How does a protein hold on to a surface where greasy and charged side chains lie side by side? That is the problem posed by this site on a fungal mitochondrial inner membrane protease, ATP23, where helices bearing leucines, glutamates and an arginine sit beside a short strand.

The target sequence: MYRNPNPASTGYSEAQCTKEIASVLEDPRVHFLLYAIRKQAKKSLVKGLTCRSCVDTVQAGRFGYYDPQNKRIVVCCEAIRSRKDLEETVIHELVHAYDAGRAGTFTTPCHNVACSEIRASALGQCANVWPLVRKRECARREAINSTRSHCKNAEQVVNEVFENCFKDTSPFPPS

The starting binder, a nanobody: QVQLQESGGGLVQPGGSLRLSCAASGTSIKNKLMGWYRQAPGKERELVASISSQSLILYAESVEGRFTISRDNVKNTLYLQMNSLKPEDTAMYYCRDMNTGSWGQGTQVTVSS

Here is the predicted structure of the unmutated complex.
Amino acid sequence: MYRNPNPASTGYSEAQCTKEIASVLEDPRVHFLLYAIRKQAKKSLVKGLTCRSCVDTVQAGRFGYYDPQNKRIVVCCEAIRSRKDLEETVIHELVHAYDAGRAGTFTTPCHNVACSEIRASALGQCANVWPLVRKRECARREAINSTRSHCKNAEQVVNEVFENCFKDTSPFPPS
Amino acid sequence: QVQLQESGGGLVQPGGSLRLSCAASGTSIKNKLMGWYRQAPGKERELVASISSQSLILYAESVEGRFTISRDNVKNTLYLQMNSLKPEDTAMYYCRDMNTGSWGQGTQVTVSS
Repeated sequence: MYRNPNPASTGYSEAQCTKEIASVLEDPRVHFLLYAIRKQAKKSLVKGLTCRSCVDTVQAGRFGYYDPQNKRIVVCCEAIRSRKDLEETVIHELVHAYDAGRAGTFTTPCHNVACSEIRASALGQCANVWPLVRKRECARREAINSTRSHCKNAEQVVNEVFENCFKDTSPFPPS
Repeated sequence: QVQLQESGGGLVQPGGSLRLSCAASGTSIKNKLMGWYRQAPGKERELVASISSQSLILYAESVEGRFTISRDNVKNTLYLQMNSLKPEDTAMYYCRDMNTGSWGQGTQVTVSS
């Protein structure tokens, strides 16, 4: 997940991020998503979560990421400036973990990456954006930005799958 | 009344291993947010690892890859397996029921040559 940090505030320390995440994992929306991930036959989150600095890494500029090879989530503590940022980041990355535990909807890897970015943004940092037209703009913009690091033609790919993926609120019930 | 009793601490050389245990009574640790904290001299207690009510594991960066938190619901016991120990892991280690805020008495871990 990419967003420019607020320049008027400092990021969390690793210790503060670790402390805050423990309570975020008990948030009702997070709890529901974790329950759904646990029910999947394919395990996607075996190594759990950790906070660390992503400065001077290939992940610099992200709030967090899901690592499918190691089956873990990393939260980039220097990018987190509020409890809200942390909650949105955790939900965003958990949606990727959920998607990794289920079969892809599309035949190409890029379309599946774009689909998961649309869903993670719509259910995470864009979840409370209203009216619906602005929520759709938020999810589309965020997904294009995130998909660029994985795929050529990210804007085209995101637009091709947007409607199918935006309306897919799994595991949450339709709104 | 909730009671948490830690054990398994001691003196080890760098690179060594210890397994800490936290026996709980007066509450079940199943489906609870449980954690291990540590406090080095002159420092505040810090969260080292936790296991959420849905069993998602969280590690501090400083211990990720070296420590493993787990629980045994039959024995009602929380564990911390500590491998590749370093001098900076020296601290008093505490078990916590993070839902109620209850603490154990702690067990000392000292990593020194």

Residues are numbered sequentially along each chain, not by an antibody scheme. Every structure here, and every verdict on binding, comes from computation rather than measurement. Each variant is compared with its parent, the best design so far, beginning with the starting nanobody.

## Asparagine and phenylalanine in CDR2

Does S53N/L56F outperform the parent? No, it is predicted to bind far worse, with no reliable docking. In the parent, binder S53 hydrogen-bonds to target E26 through backbone and side chain, while binder L56 rests against target L25, L34, L45 and L49. Both replacements are larger, and either could crowd the loop.

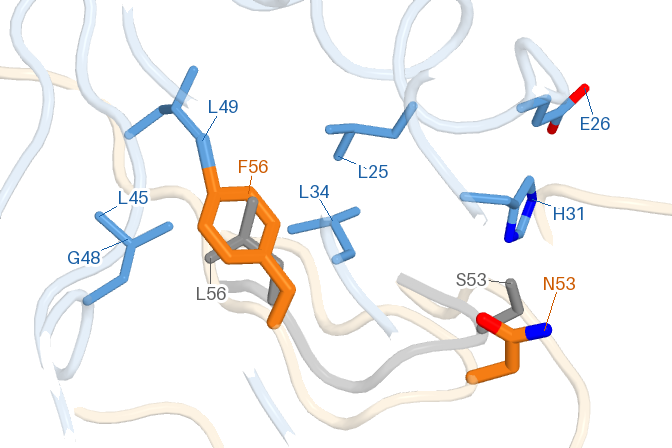
S53N/L56F near target L25, E26 and L34, with old side chains gray, new ones orange and target residues blue. These views use one predicted model apiece and draw its polar contacts as dashes; the text follows the consensus of the predictions, so the two can differ.

## Two positive charges

Has binding improved with S50R/Y59K? No, predicted binding falls steeply, and no dependable pose emerges. Binder S50 only grazes target A22, and Y59 makes backbone hydrogen bonds to target L49 and T50. Lysine could keep those bonds, so burying arginine near hydrophobic residues is a plausible cost, though the pair cannot be separated.

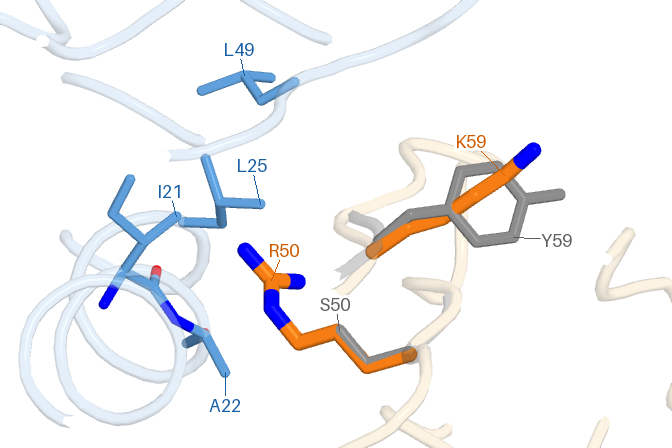
S50R/Y59K laid onto the parent's pose, near target I21, A22, L25 and L49.

## Arginine and tyrosine in CDR2

Will S53R/L56Y improve, impair or maintain binding? It is expected to impair it severely, leaving the pose uncertain. Arginine might seem a natural partner for target E26, but serine already reaches that carboxylate. A much longer chain may overshoot, and tyrosine may be too bulky for the leucines around binder position 56.

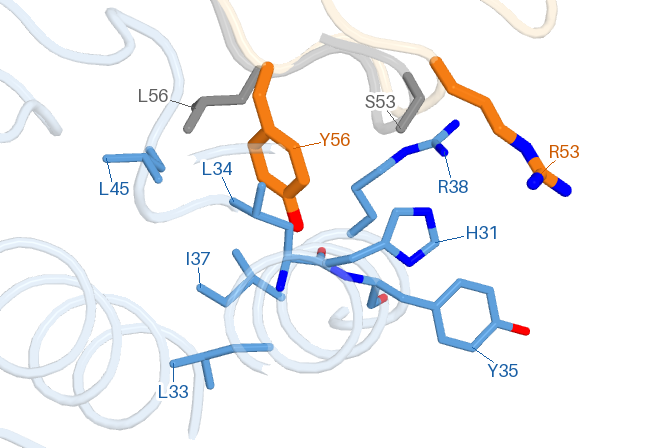
S53R/L56Y overlaid on the parent's pose, with target H31, L34, Y35 and R38.

## An edit in CDR3

Is it fair to say that M98R beats the parent? No, its modelled binding is far weaker, without a trustworthy pose. Binder M98 makes only glancing contact with target A22, which hardly explains so large a loss. Perhaps a charge is unwelcome beside this nonpolar spot.

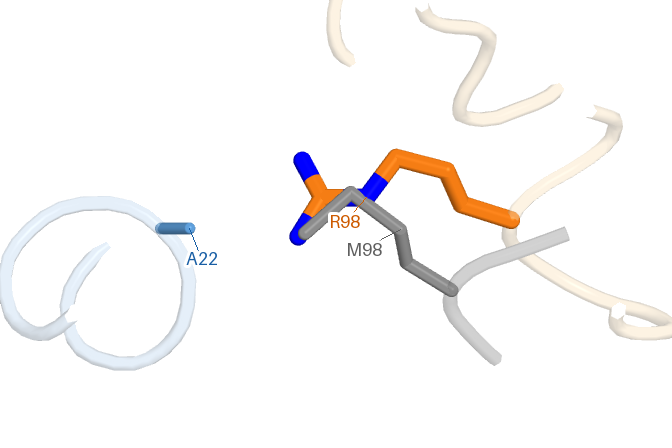
M98R beside target A22.

## Neighboring serines

Compared with the parent, does S52K/S53T bind better? No, the prediction is much poorer, and the complex is ill defined. Binder S52 lies against target L25, next to the bonds from S53 to target E26. Lysine would put charge against a leucine, while threonine keeps the hydroxyl but adds a methyl that may disturb its aim.

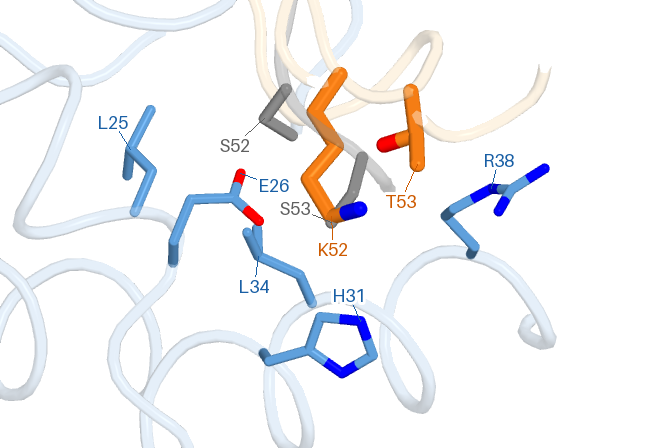
S52K/S53T placed on the parent's pose, near target L25, E26 and H31.

## Aromatic rings for leucines

What does L56Y/L58W do to binding? It probably impairs it greatly, and the model finds no convincing placement. Binder L58 nestles among target T18, I21, A22 and L49, while L56 meets the adjoining leucines. Large rigid rings offer more surface, but here they may hold the chains apart.

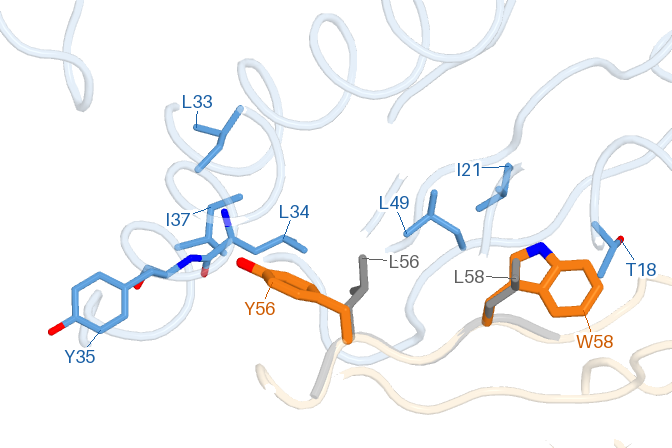
L56Y/L58W superimposed on the parent's pose, with target T18, I21, L34 and L49.

## Glycine at position 58

Does L58G come out ahead of the parent? No, it is computed to fall far behind, with no secure pose. Glycine removes the side chain that touches target T18, I21, A22 and L49, and loosens the backbone. Since this edit stands alone, it suggests that the binder depends on filling that hydrophobic patch.

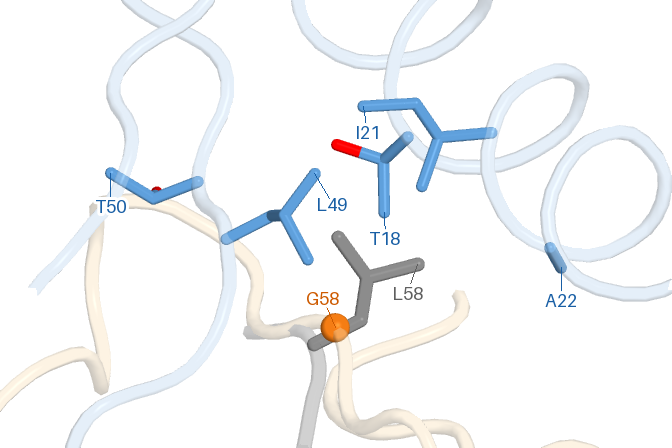
L58G facing target T18, I21, A22 and L49.

## Threonine and asparagine in CDR2

Is binding any better with S53T/L56N? No, it is predicted to decline sharply, and the docking is unreliable. Asparagine places a polar amide where binder L56 meets the target's leucines, which offer no side-chain hydrogen bonds. Threonine could also upset the bonds to target E26, so the blame remains unassigned.

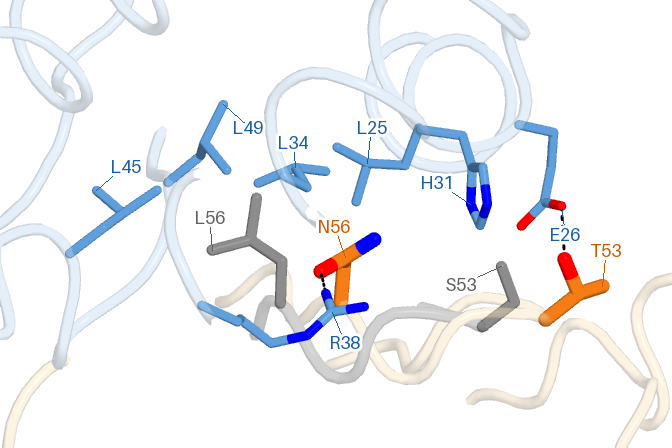
S53T/L56N among target L25, E26, L34 and L49.

## Leucine and tyrosine for serines

Would S52L/S53Y raise, lower or preserve binding? It is expected to lower it drastically, with no settled pose. Leucine at binder position 52 matches target L25 chemically, but both edits add bulk where small serines already touch the helix. Tyrosine also moves the hydroxyl far from where it bonds to target E26.

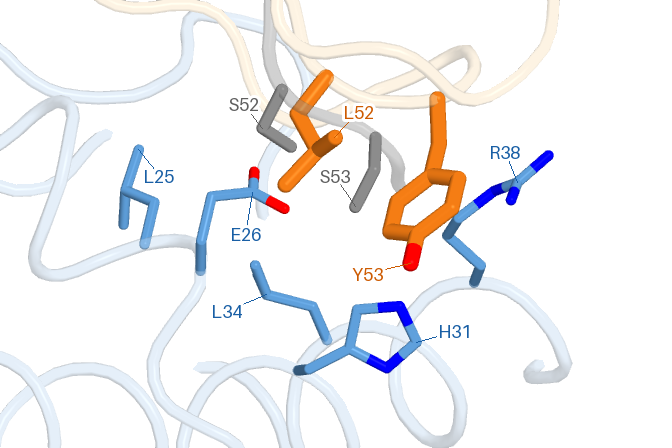
S52L/S53Y laid onto the parent's pose, near target L25, E26 and R38.

## Valine in CDR1

Can we say that L33V outperforms the parent? No, it is modelled as far worse, and its placement is doubtful. Binder L33 leans on target E26, a modest contact that does not account for the result. Valine branches right beside the backbone, so shape may matter more than lost length.

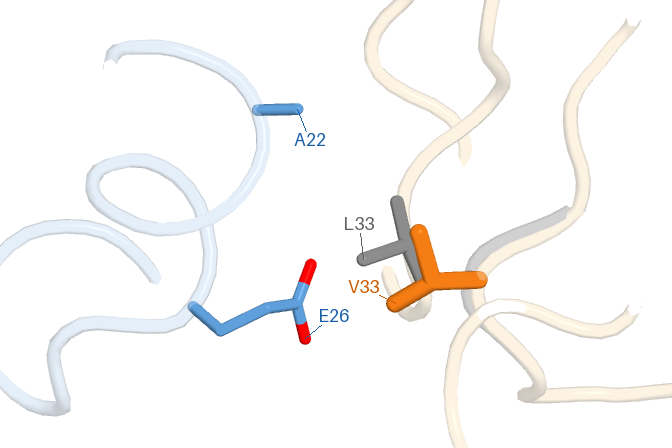
L33V near target A22 and E26.

## Histidine at position 54

Has Q54H improved on the parent? No, predicted binding drops a long way, and no firm pose is found. Binder Q54 hydrogen-bonds to target H31 and R38 and touches H31, L34 and Y35. A stiff imidazole ring may not fit where the flexible glutamine does.

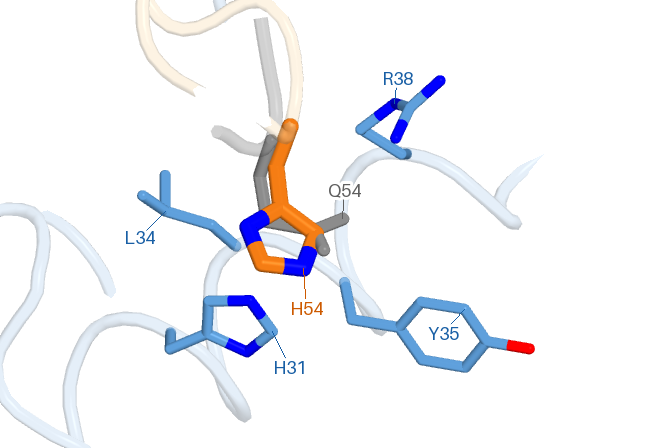
Q54H overlaid on the parent's pose, among target H31, L34, Y35 and R38.

## Histidine and serine in CDR2

How does S53H/L58S affect binding? It likely impairs it heavily, leaving no credible docking. Serine is too short and polar to replace the packing of binder L58 on target I21 and L49, echoing the glycine result. Histidine at 53 may separately disturb the bonds to target E26.

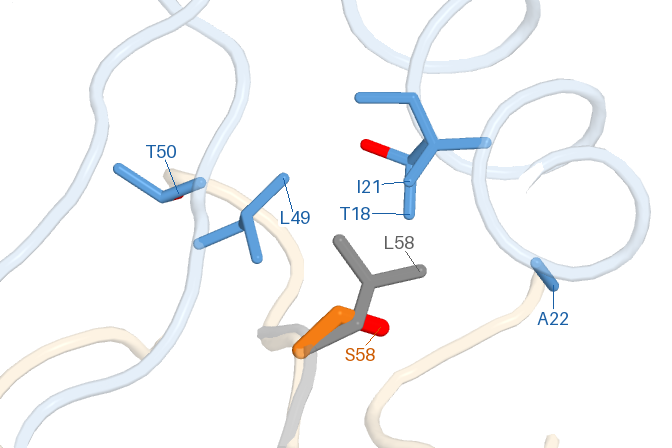
L58S, from the variant placed on the parent's pose, near target T18, I21, A22 and L49.

## Aspartate and tryptophan in CDR2

Does L56D/Y59W surpass the parent? No, it is computed to bind far less well, with the pose unresolved. Aspartate brings a charge to the target leucines that surround binder L56, a likely penalty. Tryptophan could retain the backbone bonds of Y59 to target L49 and T50, though its bulk may also contribute.

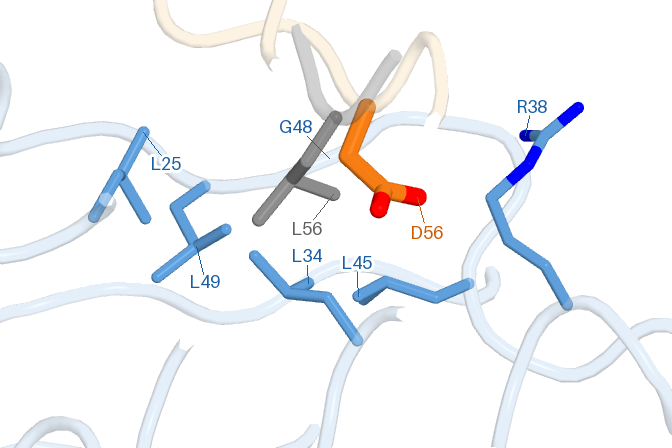
L56D among target L25, L34, L45 and L49.

## An isomer at position 57

Compared with the parent, has I57L improved binding? Yes, predicted binding improves greatly, and this variant becomes the parent. Binder residue 57 keeps its backbone-to-backbone hydrogen bond with target L49. Elsewhere, the backbone of binder S55 gains a bond to target R38, while Q54 loses its bond to H31 and its packing on Y35, and binder E64 loses a salt bridge to target R52.

These contacts do not explain the size of the gain. Moving the side-chain branch away from the backbone may let this strand settle better.

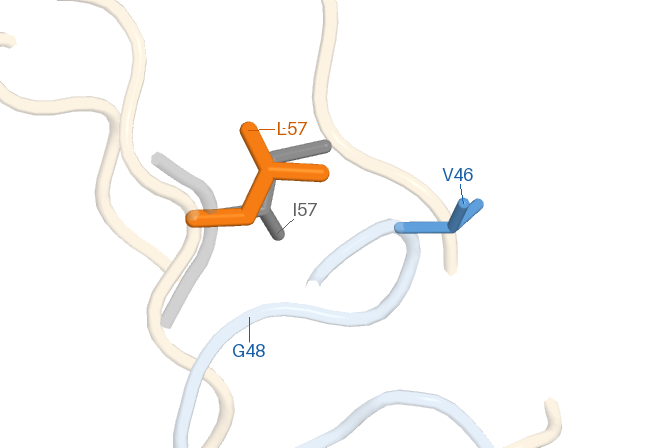
I57L beside target V46 and G48.

## A pair of threonines

Will S53T/L58T improve, impair or maintain binding? It is expected to impair it severely, without a reliable pose, so the I57L parent stays. Binder S53 now bonds to both target E26 and H31, an arrangement an extra methyl could disturb. Threonine at 58 is shorter and more polar than leucine, and probably covers target I21 and L49 poorly.

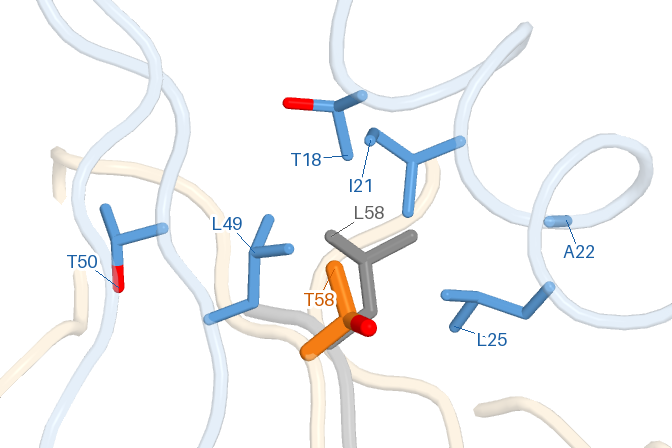
L58T, one of the two edits, near target T18, I21, A22 and L49.

## A pair of alanines

Is it true that Q54A/L56A outperforms the parent? Yes, it is predicted to bind better, and both edits are carried forward. Binder residue 54 gives up a backbone bond to target R38 but still touches H31 and now meets L34. Residue 56 keeps only L34 from its leucine cluster. Binder S52 gains packing on target L25 and the E64 bridge to target R52 returns, while S55 loses its backbone bond to R38.

Smaller side chains may let the loop sit closer, although neither edit can be credited alone. Evidently the broad packing of L56 is dispensable in this setting.

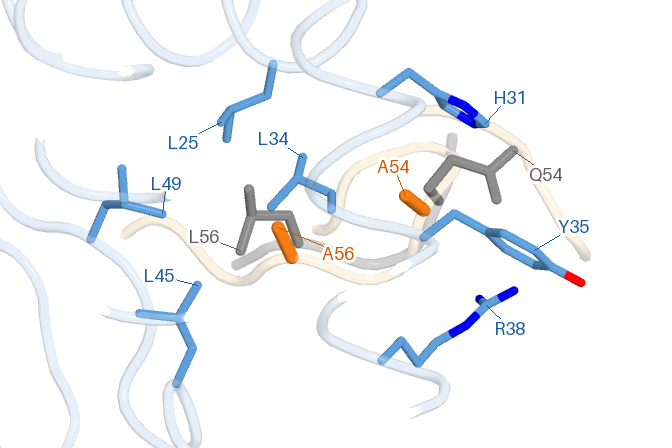
Q54A/L56A near target L25, H31, L34 and R38.

## Alanine in CDR1, aspartate in CDR2

Does L33A/S55D bind better than the parent? Yes, modelled binding improves, and the edits are kept. Binder D55 replaces serine's hydrogen bond to target R38 with packing and a salt bridge, while A33 still touches target E26. Binder E64 again loses its bridge to target R52. The new charge pair is an attractive explanation, but it is never tested apart from L33A.

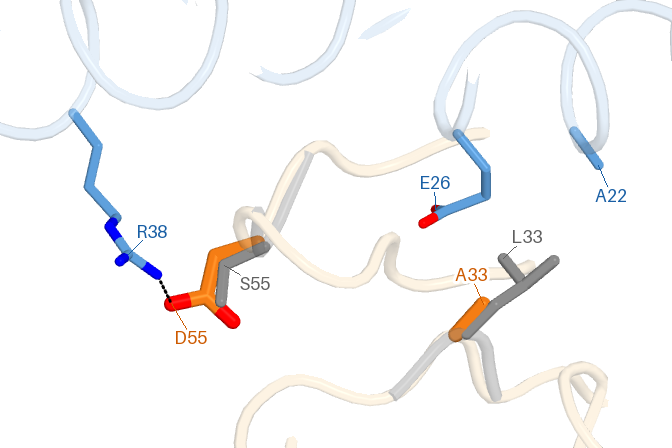
L33A/S55D with target A22, E26 and R38.

## What this target wants

The best design overall carries L33A/Q54A/S55D/L56A/I57L. It is predicted to bind far better than the start, with a confidently modelled interface.

Its sequence: QVQLQESGGGLVQPGGSLRLSCAASGTSIKNKAMGWYRQAPGKERELVASISSADALLYAESVEGRFTISRDNVKNTLYLQMNSLKPEDTAMYYCRDMNTGSWGQGTQVTVSS

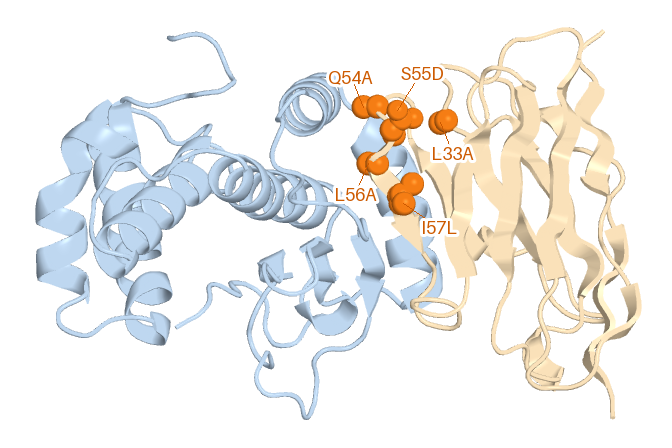
The final complex, with the target pale blue, the binder pale orange and side chains that differ from the start as orange spheres.

The predictions favor an interface carried by CDR2. Binder L57 and Y59 pair through their backbones with target L49, and leucine is preferred to isoleucine at 57. Position 58 suits a leucine against target T18, I21, A22 and L49. Small serines serve at 52, against target L25, and at 53, bonding to E26 and H31, although neither is varied alone.

Alanines at binder 54 and 56 fit against target L34, and aspartate at 55 alongside alanine at 33 is favored, meeting target R38 and E26 respectively. The binder's framework adds support, with L47 on target T18, E61 on E14 and R52, and E64 bridging to R72.

The predictions argue against glycine at binder 58, valine at 33, histidine at 54 and arginine at 98. Less certainly, because the edits come in pairs, they discourage larger residues at 50, 52 and 53, aromatic or polar ones at 56, tryptophan or small polar ones at 58, and lysine or tryptophan at 59.